Client: The target is a C-type lysozyme inhibitor domain-containing protein from Enterobacterales, and the binder is a nanobody.

Target sequence: MKKAIIATLAGFTLAGCSQFSHQTESPTEELHYQCGTLPLTITLDKPAQQVSMVLDGEQLKLKQIESASGTQYSDGHYTFWSKGNQAFVQRGENVIIDDCVQK

Starting design: QVQLQESGGGLVQAGGSLRLSCAKSGRTSGIFVMGWFRQAPGKEREFVAAIYQHIRETNYADSVKGRFTILRDKGMNTAYLQMNSLEPEDTAVYYCAASRTLDIGESGFAFWGQGTQVTVSS

The predicted pose of the binder on its target:
Amino acid sequence: MKKAIIATLAGFTLAGCSQFSHQTESPTEELHYQCGTLPLTITLDKPAQQVSMVLDGEQLKLKQIESASGTQYSDGHYTFWSKGNQAFVQRGENVIIDDCVQK
Amino acid sequence: QVQLQESGGGLVQAGGSLRLSCAKSGRTSGIFVMGWFRQAPGKEREFVAAIYQHIRETNYADSVKGRFTILRDKGMNTAYLQMNSLEPEDTAVYYCAASRTLDIGESGFAFWGQGTQVTVSS
């Protein structure tokens, strides 16, 4: 009786309010860089700690790795480095996209 | 292994200018920061300036801001320190340093040149 009413009201109101309030529609964000004359667009997925980009005709998914300074995302072959609104891209040890500034 | 070679040091009158150069050679593609440090006689080595190799960022010690400018020339694998309005207190051995990380703290610099003397006479 009283226990059922309290449980119903609490479960019904709290669960309902929590489930739909302020859901993020897009977990990803497009970041647009200019790297000298080369435009570069990445898709940042902060919850997944991942960036995606199309490079050399391939879709790359790079996972965040530990970094002492700035932020690094890598798949073991490509690495996207960022610090503030600036970035660069490595393939192996070679920097292949340089001097990127976020627009 | 990265090798660093400084040049451009010398004797200059107070108020004068010098440009130091630091050429890097060896496995340089993984060098992300170049910097300059200096050590006056009887003092600890201190940070002067740093420049990132792959982003447009520089950092300066407060004592040199507005007088010194760090520059890079990617085609020459070289960093420069333009020193203007030199004071006797700028007298020191200047060391070029390089890092494979984005850390500009002294402990982050793994490669060091042999140094070049700058002497500012009053």
């Amino acid at each position: 009786m009283k226990k059922a009413i309290i449980a119903t009201l609490a479960g019904f109101t709290l669960a309902g309010c929590s489930q739909f309030s302020h859901q993020t529609e897009s977990p990803t964000e497009e970041l647009h860089y200019q790297c000298g004359t080369l435009p570069l667009t990445i898709t940042l997925d902060k919850p997944a700690q991942q960036v995606s980009m199309v490079l050399d005709g391939e879709q790359l998914k790079l996972k965040q790795i530990e970094s002492a300074s700035g932020t690094q995302y890598s798949d073991g072959h490509y690495t996207f480095w960022s610090k503030g609104n600036q970035a660069f891209v490595q393939r192996g040890e070679n920097v292949i996209i340089d001097d990127c500034v976020q627009k | 292994q990265v090798q660093l070679q400084e040049s451009g040091g010398g004797l200059v009158q107070a108020g004068g200018s010098l440009r130091l150069s630091c050429a890097k050679s060896g496995r340089t593609s993984g060098i992300f920061v170049m910097g300059w440090f200096r050590q006056a006689p009887g003092k600890e080595r201190e940070f002067v300036a740093a420049i990132y190799q792959h982003i447009r960022e520089t950092n300066y010690a407060d004592s040199v801001k507005g007088r010194f400018t760090i520059l890079r020339d990617k085609g020459m694998n070289t960093a420069y320190l333009q020193m203007n309005s030199l004071e006797p207190e700028d007298t020191a051995v200047y060391y070029c340093a390089a890092s494979r990380t984005l850390d500009i703290g002294e402990s982050g610099f793994a490669f060091w040149g042999q140094g070049t003397q700058v002497t500012v006479s009053s």

How does the binder sit?

Consultant: All structures and outcomes here are computed, not measured, and numbering runs sequentially along each chain. The nanobody covers several target strands and nearby loops. In CDR1, R27 forms a salt bridge with target E93, while F32 rests on target W81, F88 and Q90. In CDR2, H54 lies against target F88, V95 and D98, I55 meets target K83, Q86 and A87, and Y52 and E57 both reach target K83. CDR3 sets L102 against target S69 and W81, and framework R72 pairs with target D99. This is our first baseline.

Client: Does H54N/I55Y make a better or a worse binder in the predictions?

Consultant: A worse one. H54 packs into the target and hydrogen-bonds to its D98 and D99, with I55 packed alongside. The design has no reliable pose, so I cannot say whether losing the ring at 54 or adding bulk at 55 is responsible.

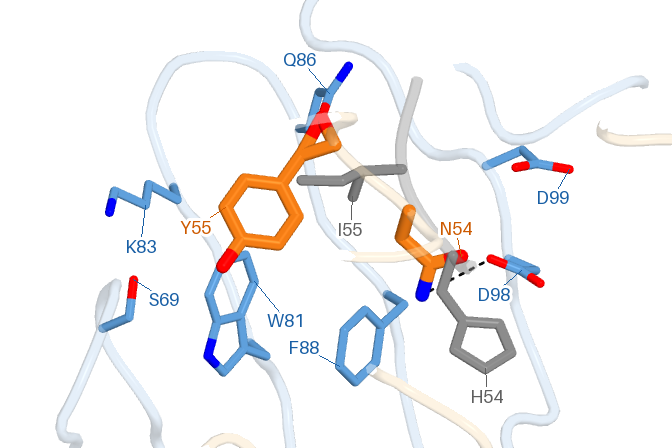
H54N/I55Y near target K83, F88 and D98, with old side chains gray, new ones orange and target residues blue. The close-ups each come from a single predicted structure, whose polar contacts are dashed; the text counts only contacts that most of the models share.

Client: Is R56T/E57Y expected to make it a weaker binder?

Consultant: Yes, weaker. In CDR2, R56 makes a backbone hydrogen bond to target Q86, and E57 a salt bridge to target K83. Tyrosine cannot supply that negative charge, but with paired mutations and an uncertain pose, the cause stays open.

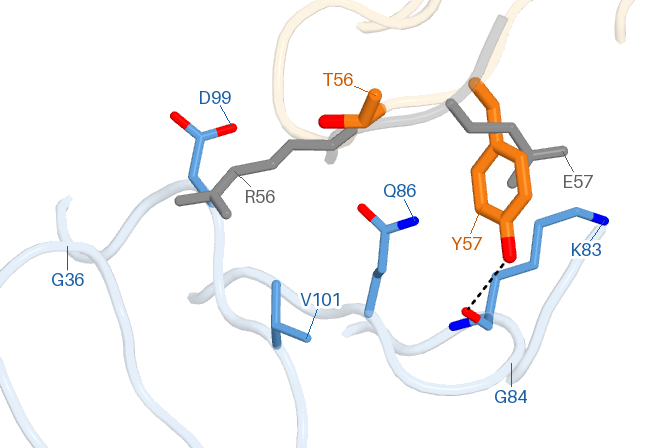
R56T/E57Y near target K83, Q86 and D99.

Client: Is G30T predicted to strengthen or weaken binding?

Consultant: Neither; predicted binding stays about the same. G30 in CDR1 only grazes target E93, whereas threonine packs against it. Meanwhile, F32 loses its packing on target F88 and I55 on target K83, which may cancel the gain. The baseline stays.

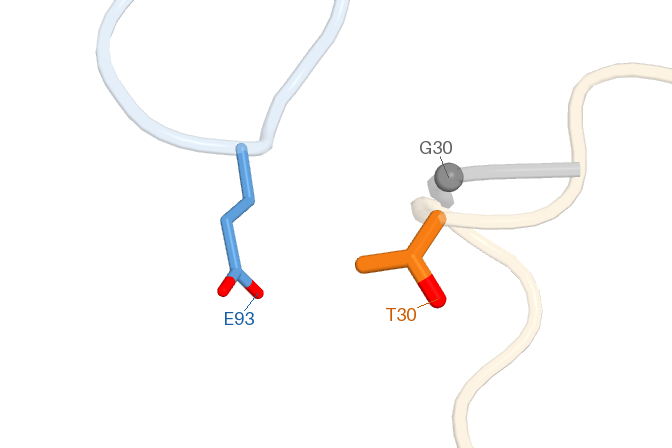
G30T beside target E93.

Client: Does R27K/D103E give a better or a worse modelled binder?

Consultant: Neither; it stays comparable, so we keep the baseline. Lysine at 27 does not hold the salt bridge to target E93. In CDR3, D103 only brushes target S69, while the longer glutamate reaches target A68. The changes may offset each other, or both may matter little.

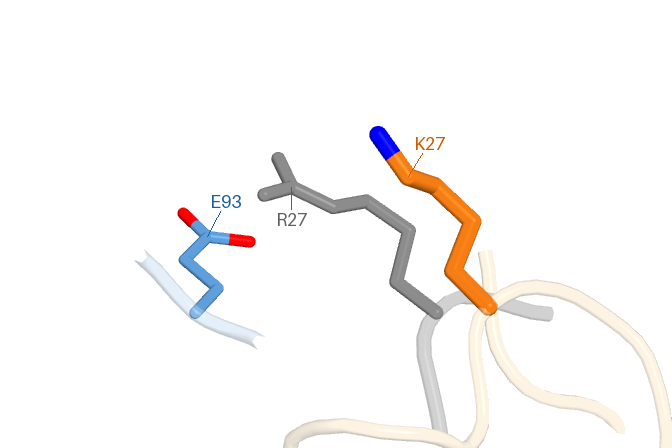
R27K beside target E93.

Client: Does R56P weaken predicted binding?

Consultant: Yes, it does. Proline lacks an amide hydrogen and restricts the backbone, which could disturb the hydrogen bond from this position to target Q86. It also removes a positive charge. Both are inferences, since no dependable pose emerges.

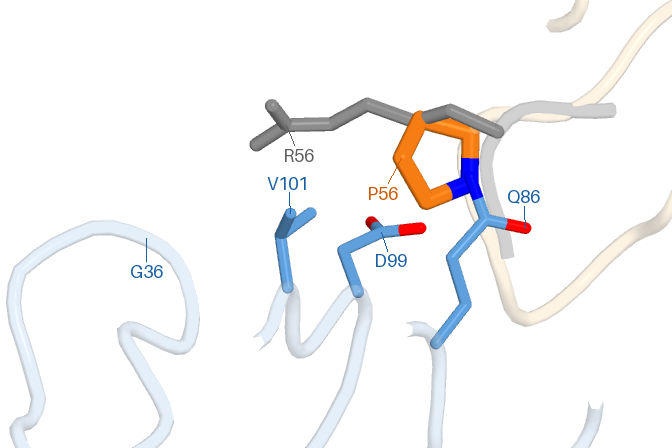
R56P near target Q86 and D99.

Client: Is E57Y/L102I predicted to strengthen or weaken binding?

Consultant: Predicted to weaken it. The binder gives up its acidic partner for target K83, and branching moves closer to the backbone at 102, where leucine fits against target S69 and W81. Either could hurt, and the placement is too uncertain to tell.

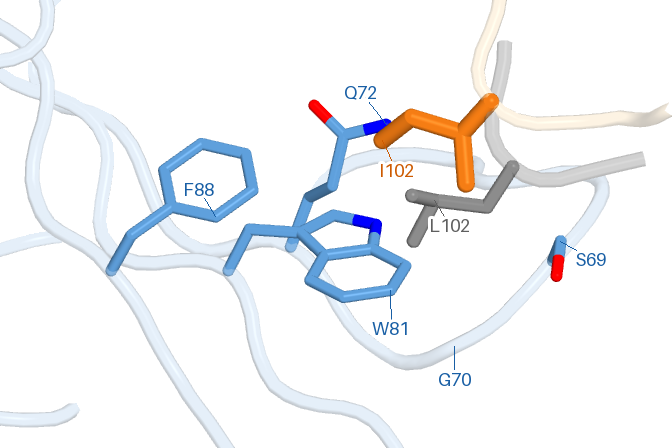
L102I near target S69, W81 and F88.

Client: Is I55K a better or a worse binder as modelled?

Consultant: A worse one. I55 nestles against target K83, Q86 and A87. Lysine trades that compact, nonpolar shape for a flexible positive group beside the target's own lysine. Repulsion or poorer packing is plausible, though the new pose is unresolved.

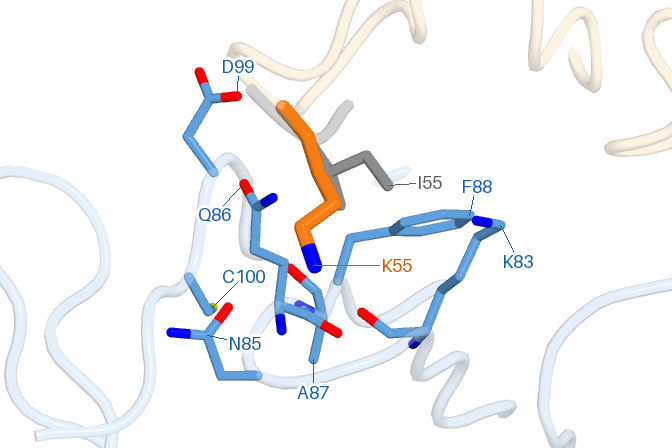
I55K laid onto the earlier design's pose, near target K83, Q86 and A87.

Client: Does D103G make for a weaker predicted binder?

Consultant: Yes, weaker. D103 hardly touches target S69, so its contacts do not explain this, and the design finds no convincing pose. Glycine may loosen CDR3, or the negative charge, which the earlier glutamate retains, may be useful.

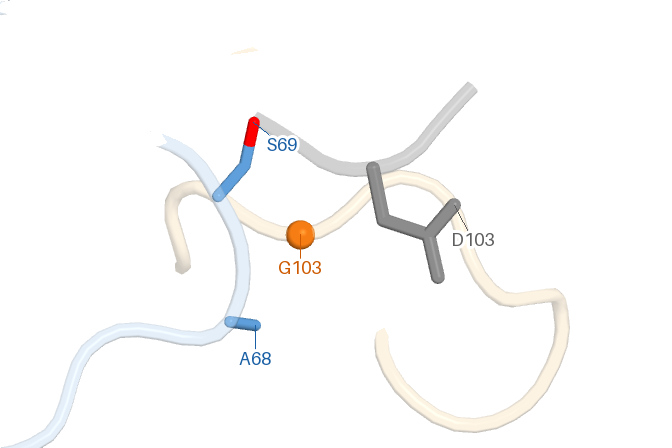
D103G near target A68 and S69.

Client: Is S29Y/Q53N expected to strengthen or weaken binding?

Consultant: Expected to weaken it. S29 in CDR1 skims target E93 and N94, and Q53 in CDR2 skims target D98. Tyrosine might crowd the target loop, but the pose is unreliable and the two effects cannot be separated.

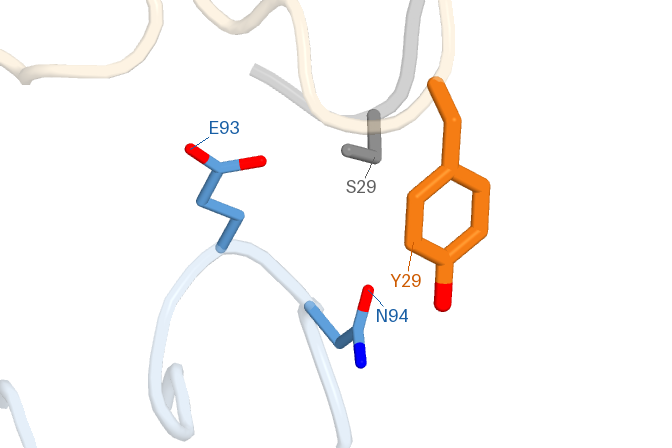
S29Y near target E93 and N94.

Client: Do the predictions make R56K a better or a worse binder?

Consultant: Neither; it stays comparable. Lysine preserves the backbone hydrogen bond to target Q86, although F32 slips off target F88. Set against proline, this suggests that position 56 accepts a long, basic residue with an ordinary backbone. R56 remains.

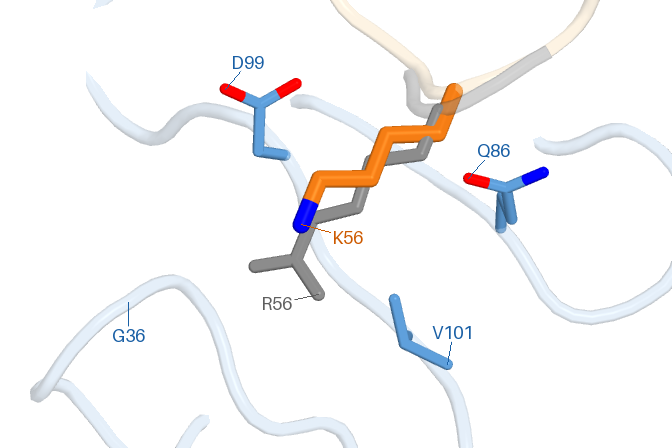
R56K near target Q86 and D99.

Client: Does H54Y weaken the modelled binding?

Consultant: No, it strengthens it. Tyrosine keeps the packing on target F88, V95 and D98 and the backbone hydrogen bond with target D99, while giving up histidine's hydrogen bond to D98. Its larger ring probably covers this partly nonpolar patch more fully. H54Y enters the baseline.

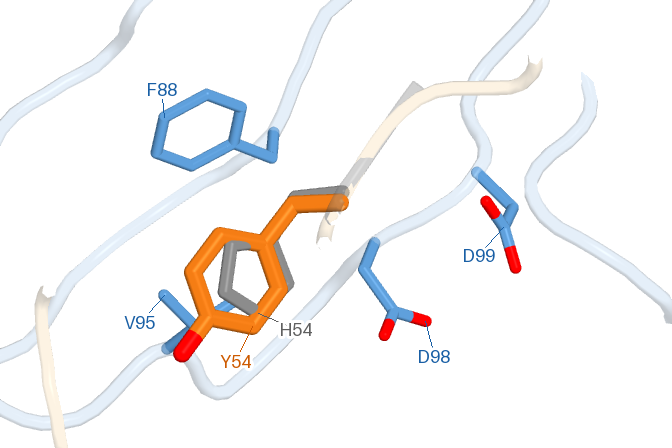
H54Y near target F88, V95, D98 and D99.

Client: Is S29A predicted to strengthen or weaken binding?

Consultant: Neither; predicted binding is about level. In this baseline, S29 hydrogen-bonds to target N94 and the backbone of target E93. Alanine loses those bonds at little apparent cost, perhaps because water can replace them. We keep serine.

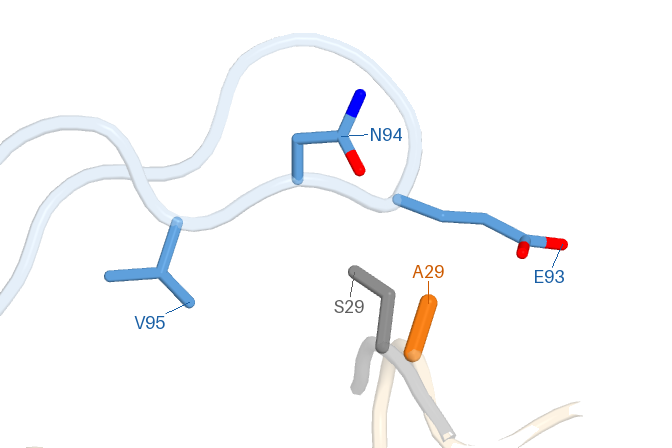
S29A near target E93, N94 and V95.

Client: Does Y52Q give a better or a worse computed binder?

Consultant: A worse one. Y52 makes only glancing contact with target K83 here, so direct contacts offer little explanation. The ring may brace CDR2, but without a trustworthy pose for the glutamine design, that is conjecture.

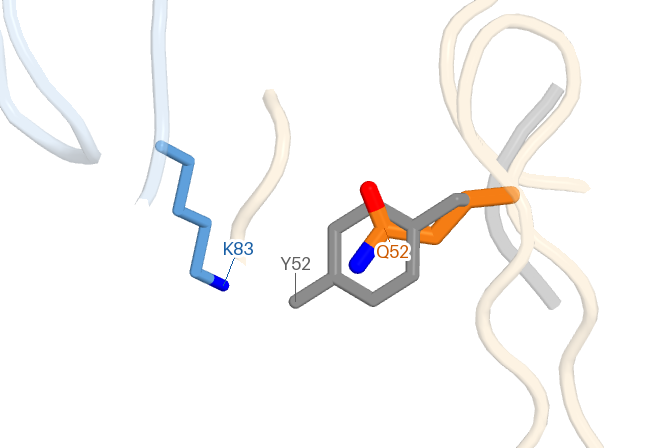
Y52Q beside target K83.

Client: Is F32Y expected to make the binder weaker?

Consultant: No, stronger. F32 packs against target F88 and Q90. Tyrosine stays on F88 and now hydrogen-bonds to Q90, so its hydroxyl seems to suit the polar edge of this aromatic patch. F32Y joins H54Y in the baseline.

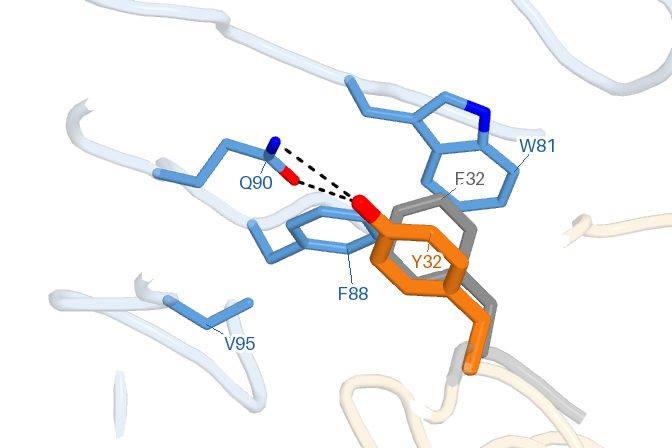
F32Y near target W81, F88 and Q90.

Client: With Y32 present, is S29A predicted to strengthen or weaken binding?

Consultant: Neither; it again stays comparable. The hydrogen bonds to target E93 and N94 give way to faint contact, reinforcing the inference that they add little. The baseline is unchanged.

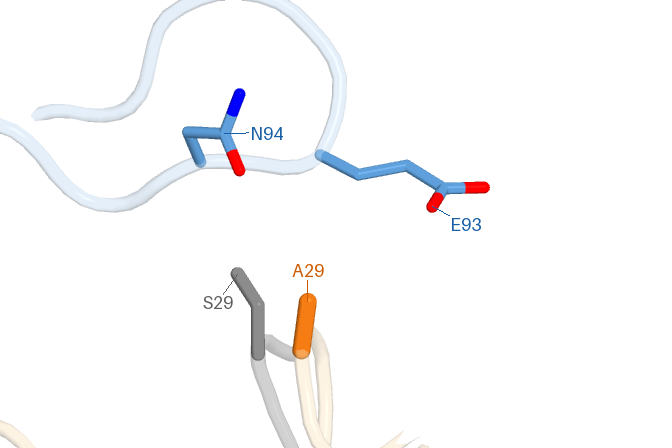
S29A beside target E93 and N94.

Client: Does Y32L/G105A make a better or a worse predicted binder?

Consultant: A better one, and both mutations are carried forward. Leucine loses the hydrogen bond to target Q90 but packs on target W81 as well as F88. Nearby, S29 packs on target E93 and G30 gains a backbone hydrogen bond with it. Y52 swaps a hydrogen bond to target K83 for packing, while I55 leaves target W81 and R72 loses its salt bridge to target D99. Position 105 in CDR3 has no lasting target contact with either residue, though alanine might stiffen the loop. Neither mutation can take the credit alone.

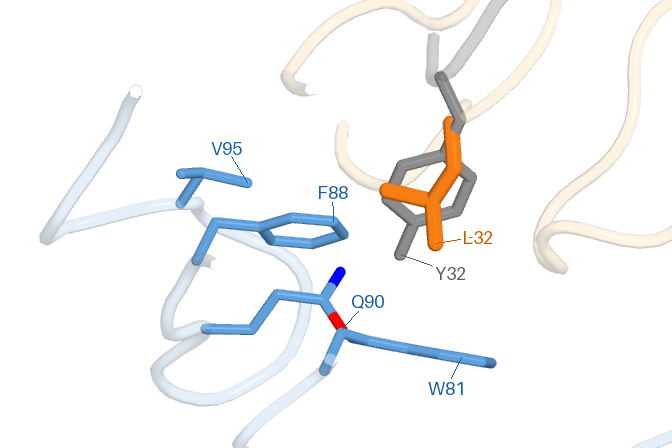
Y32L near target W81, F88 and Q90.

Client: Does Y54N make the modelled binder weaker?

Consultant: Yes, much weaker. Asparagine still touches target F88, V95 and D98, and even adds a hydrogen bond to D98. Elsewhere, K74 gains a salt bridge to target D99 as R56 loses one, and some packing shifts, with L102 leaving target K83. Alongside the histidine result, this suggests that broad ring contact at 54 matters more than hydrogen bonding to D98.

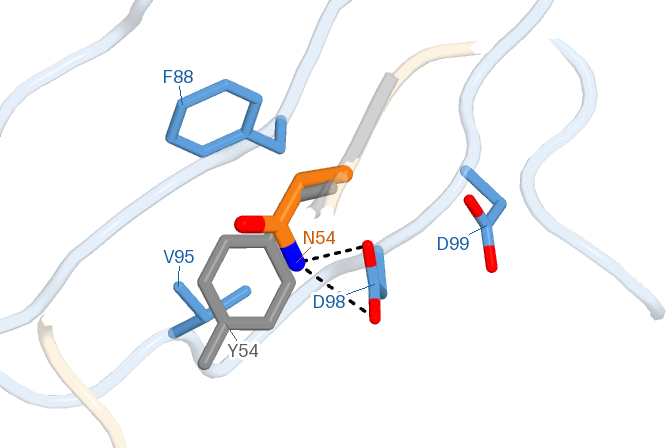
Y54N near target F88, V95 and D98.

Client: Is S29G predicted to strengthen or weaken binding?

Consultant: Neither; predicted binding hardly moves. Glycine gives up serine's packing on target E93 and hydrogen bond to target N94. As with alanine, a small residue appears sufficient here. The baseline keeps S29.

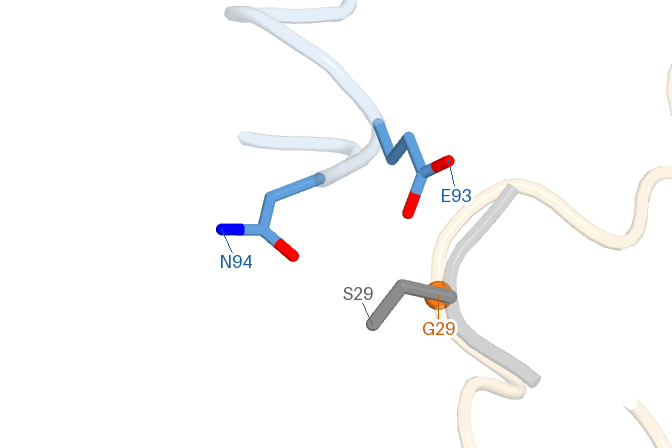
S29G beside target E93 and N94.

Client: Is E57Q/L102T a better or a worse binder in the predictions?

Consultant: A worse one. Neutral glutamine loses the salt bridge to target K83. Threonine hydrogen-bonds to target W81 and the S69 backbone and still packs on W81 and F88, but loses leucine's packing on S69 and K83. Y52 and I55 gain contact with target W81, while L32 leaves it and S29 and G30 lose contacts with target E93. Lost charge pairing and reduced nonpolar bulk are both plausible causes.

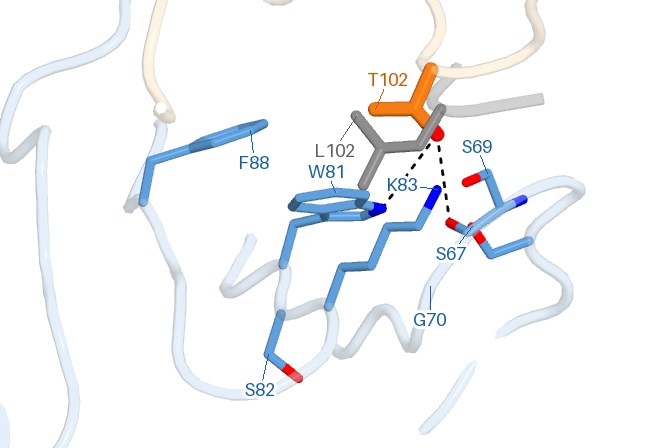
L102T near target S69, W81, K83 and F88.

Client: Which design is best overall?

Consultant: The one carrying F32L/H54Y/G105A relative to the start. It is predicted to bind far better than the starting design, and its modelled interface is confident.

Final design: QVQLQESGGGLVQAGGSLRLSCAKSGRTSGILVMGWFRQAPGKEREFVAAIYQYIRETNYADSVKGRFTILRDKGMNTAYLQMNSLEPEDTAVYYCAASRTLDIAESGFAFWGQGTQVTVSS

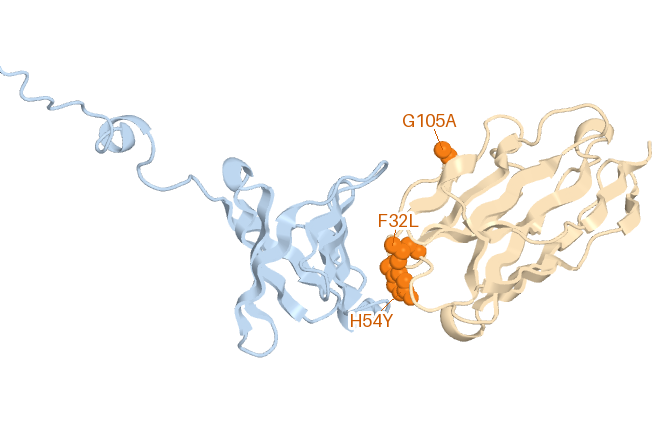
The final complex, with the target pale blue, the binder pale orange and side chains that differ from the start as orange spheres.

Client: What does this target want from a binder?

Consultant: The predictions favor nonpolar coverage of the target's strands, ringed by complementary charges. The clearest preference is a large aromatic at binder position 54, over target F88, V95 and D98. Against target W81 and F88, they favor leucine at 102 and, together with A105, at 32, where tyrosine also improves on phenylalanine. Around target K83, they favor Y52, nonpolar I55 and acidic E57, although 57 and 102 only ever change alongside another position.

Position 56 suits arginine or lysine, with its backbone bonded to target Q86. In the final model, binder R56, K74, R27 and R100 also pair with the target's acidic D99, D98 and E93, though these bridges are not individually shown to be necessary. Position 29 tolerates small residues, and 30 accepts threonine in the starting design.

The predictions argue against asparagine at 54, glutamine at 52, lysine at 55, proline at 56 and glycine at 103, and against trading broad packing for an extra hydrogen bond.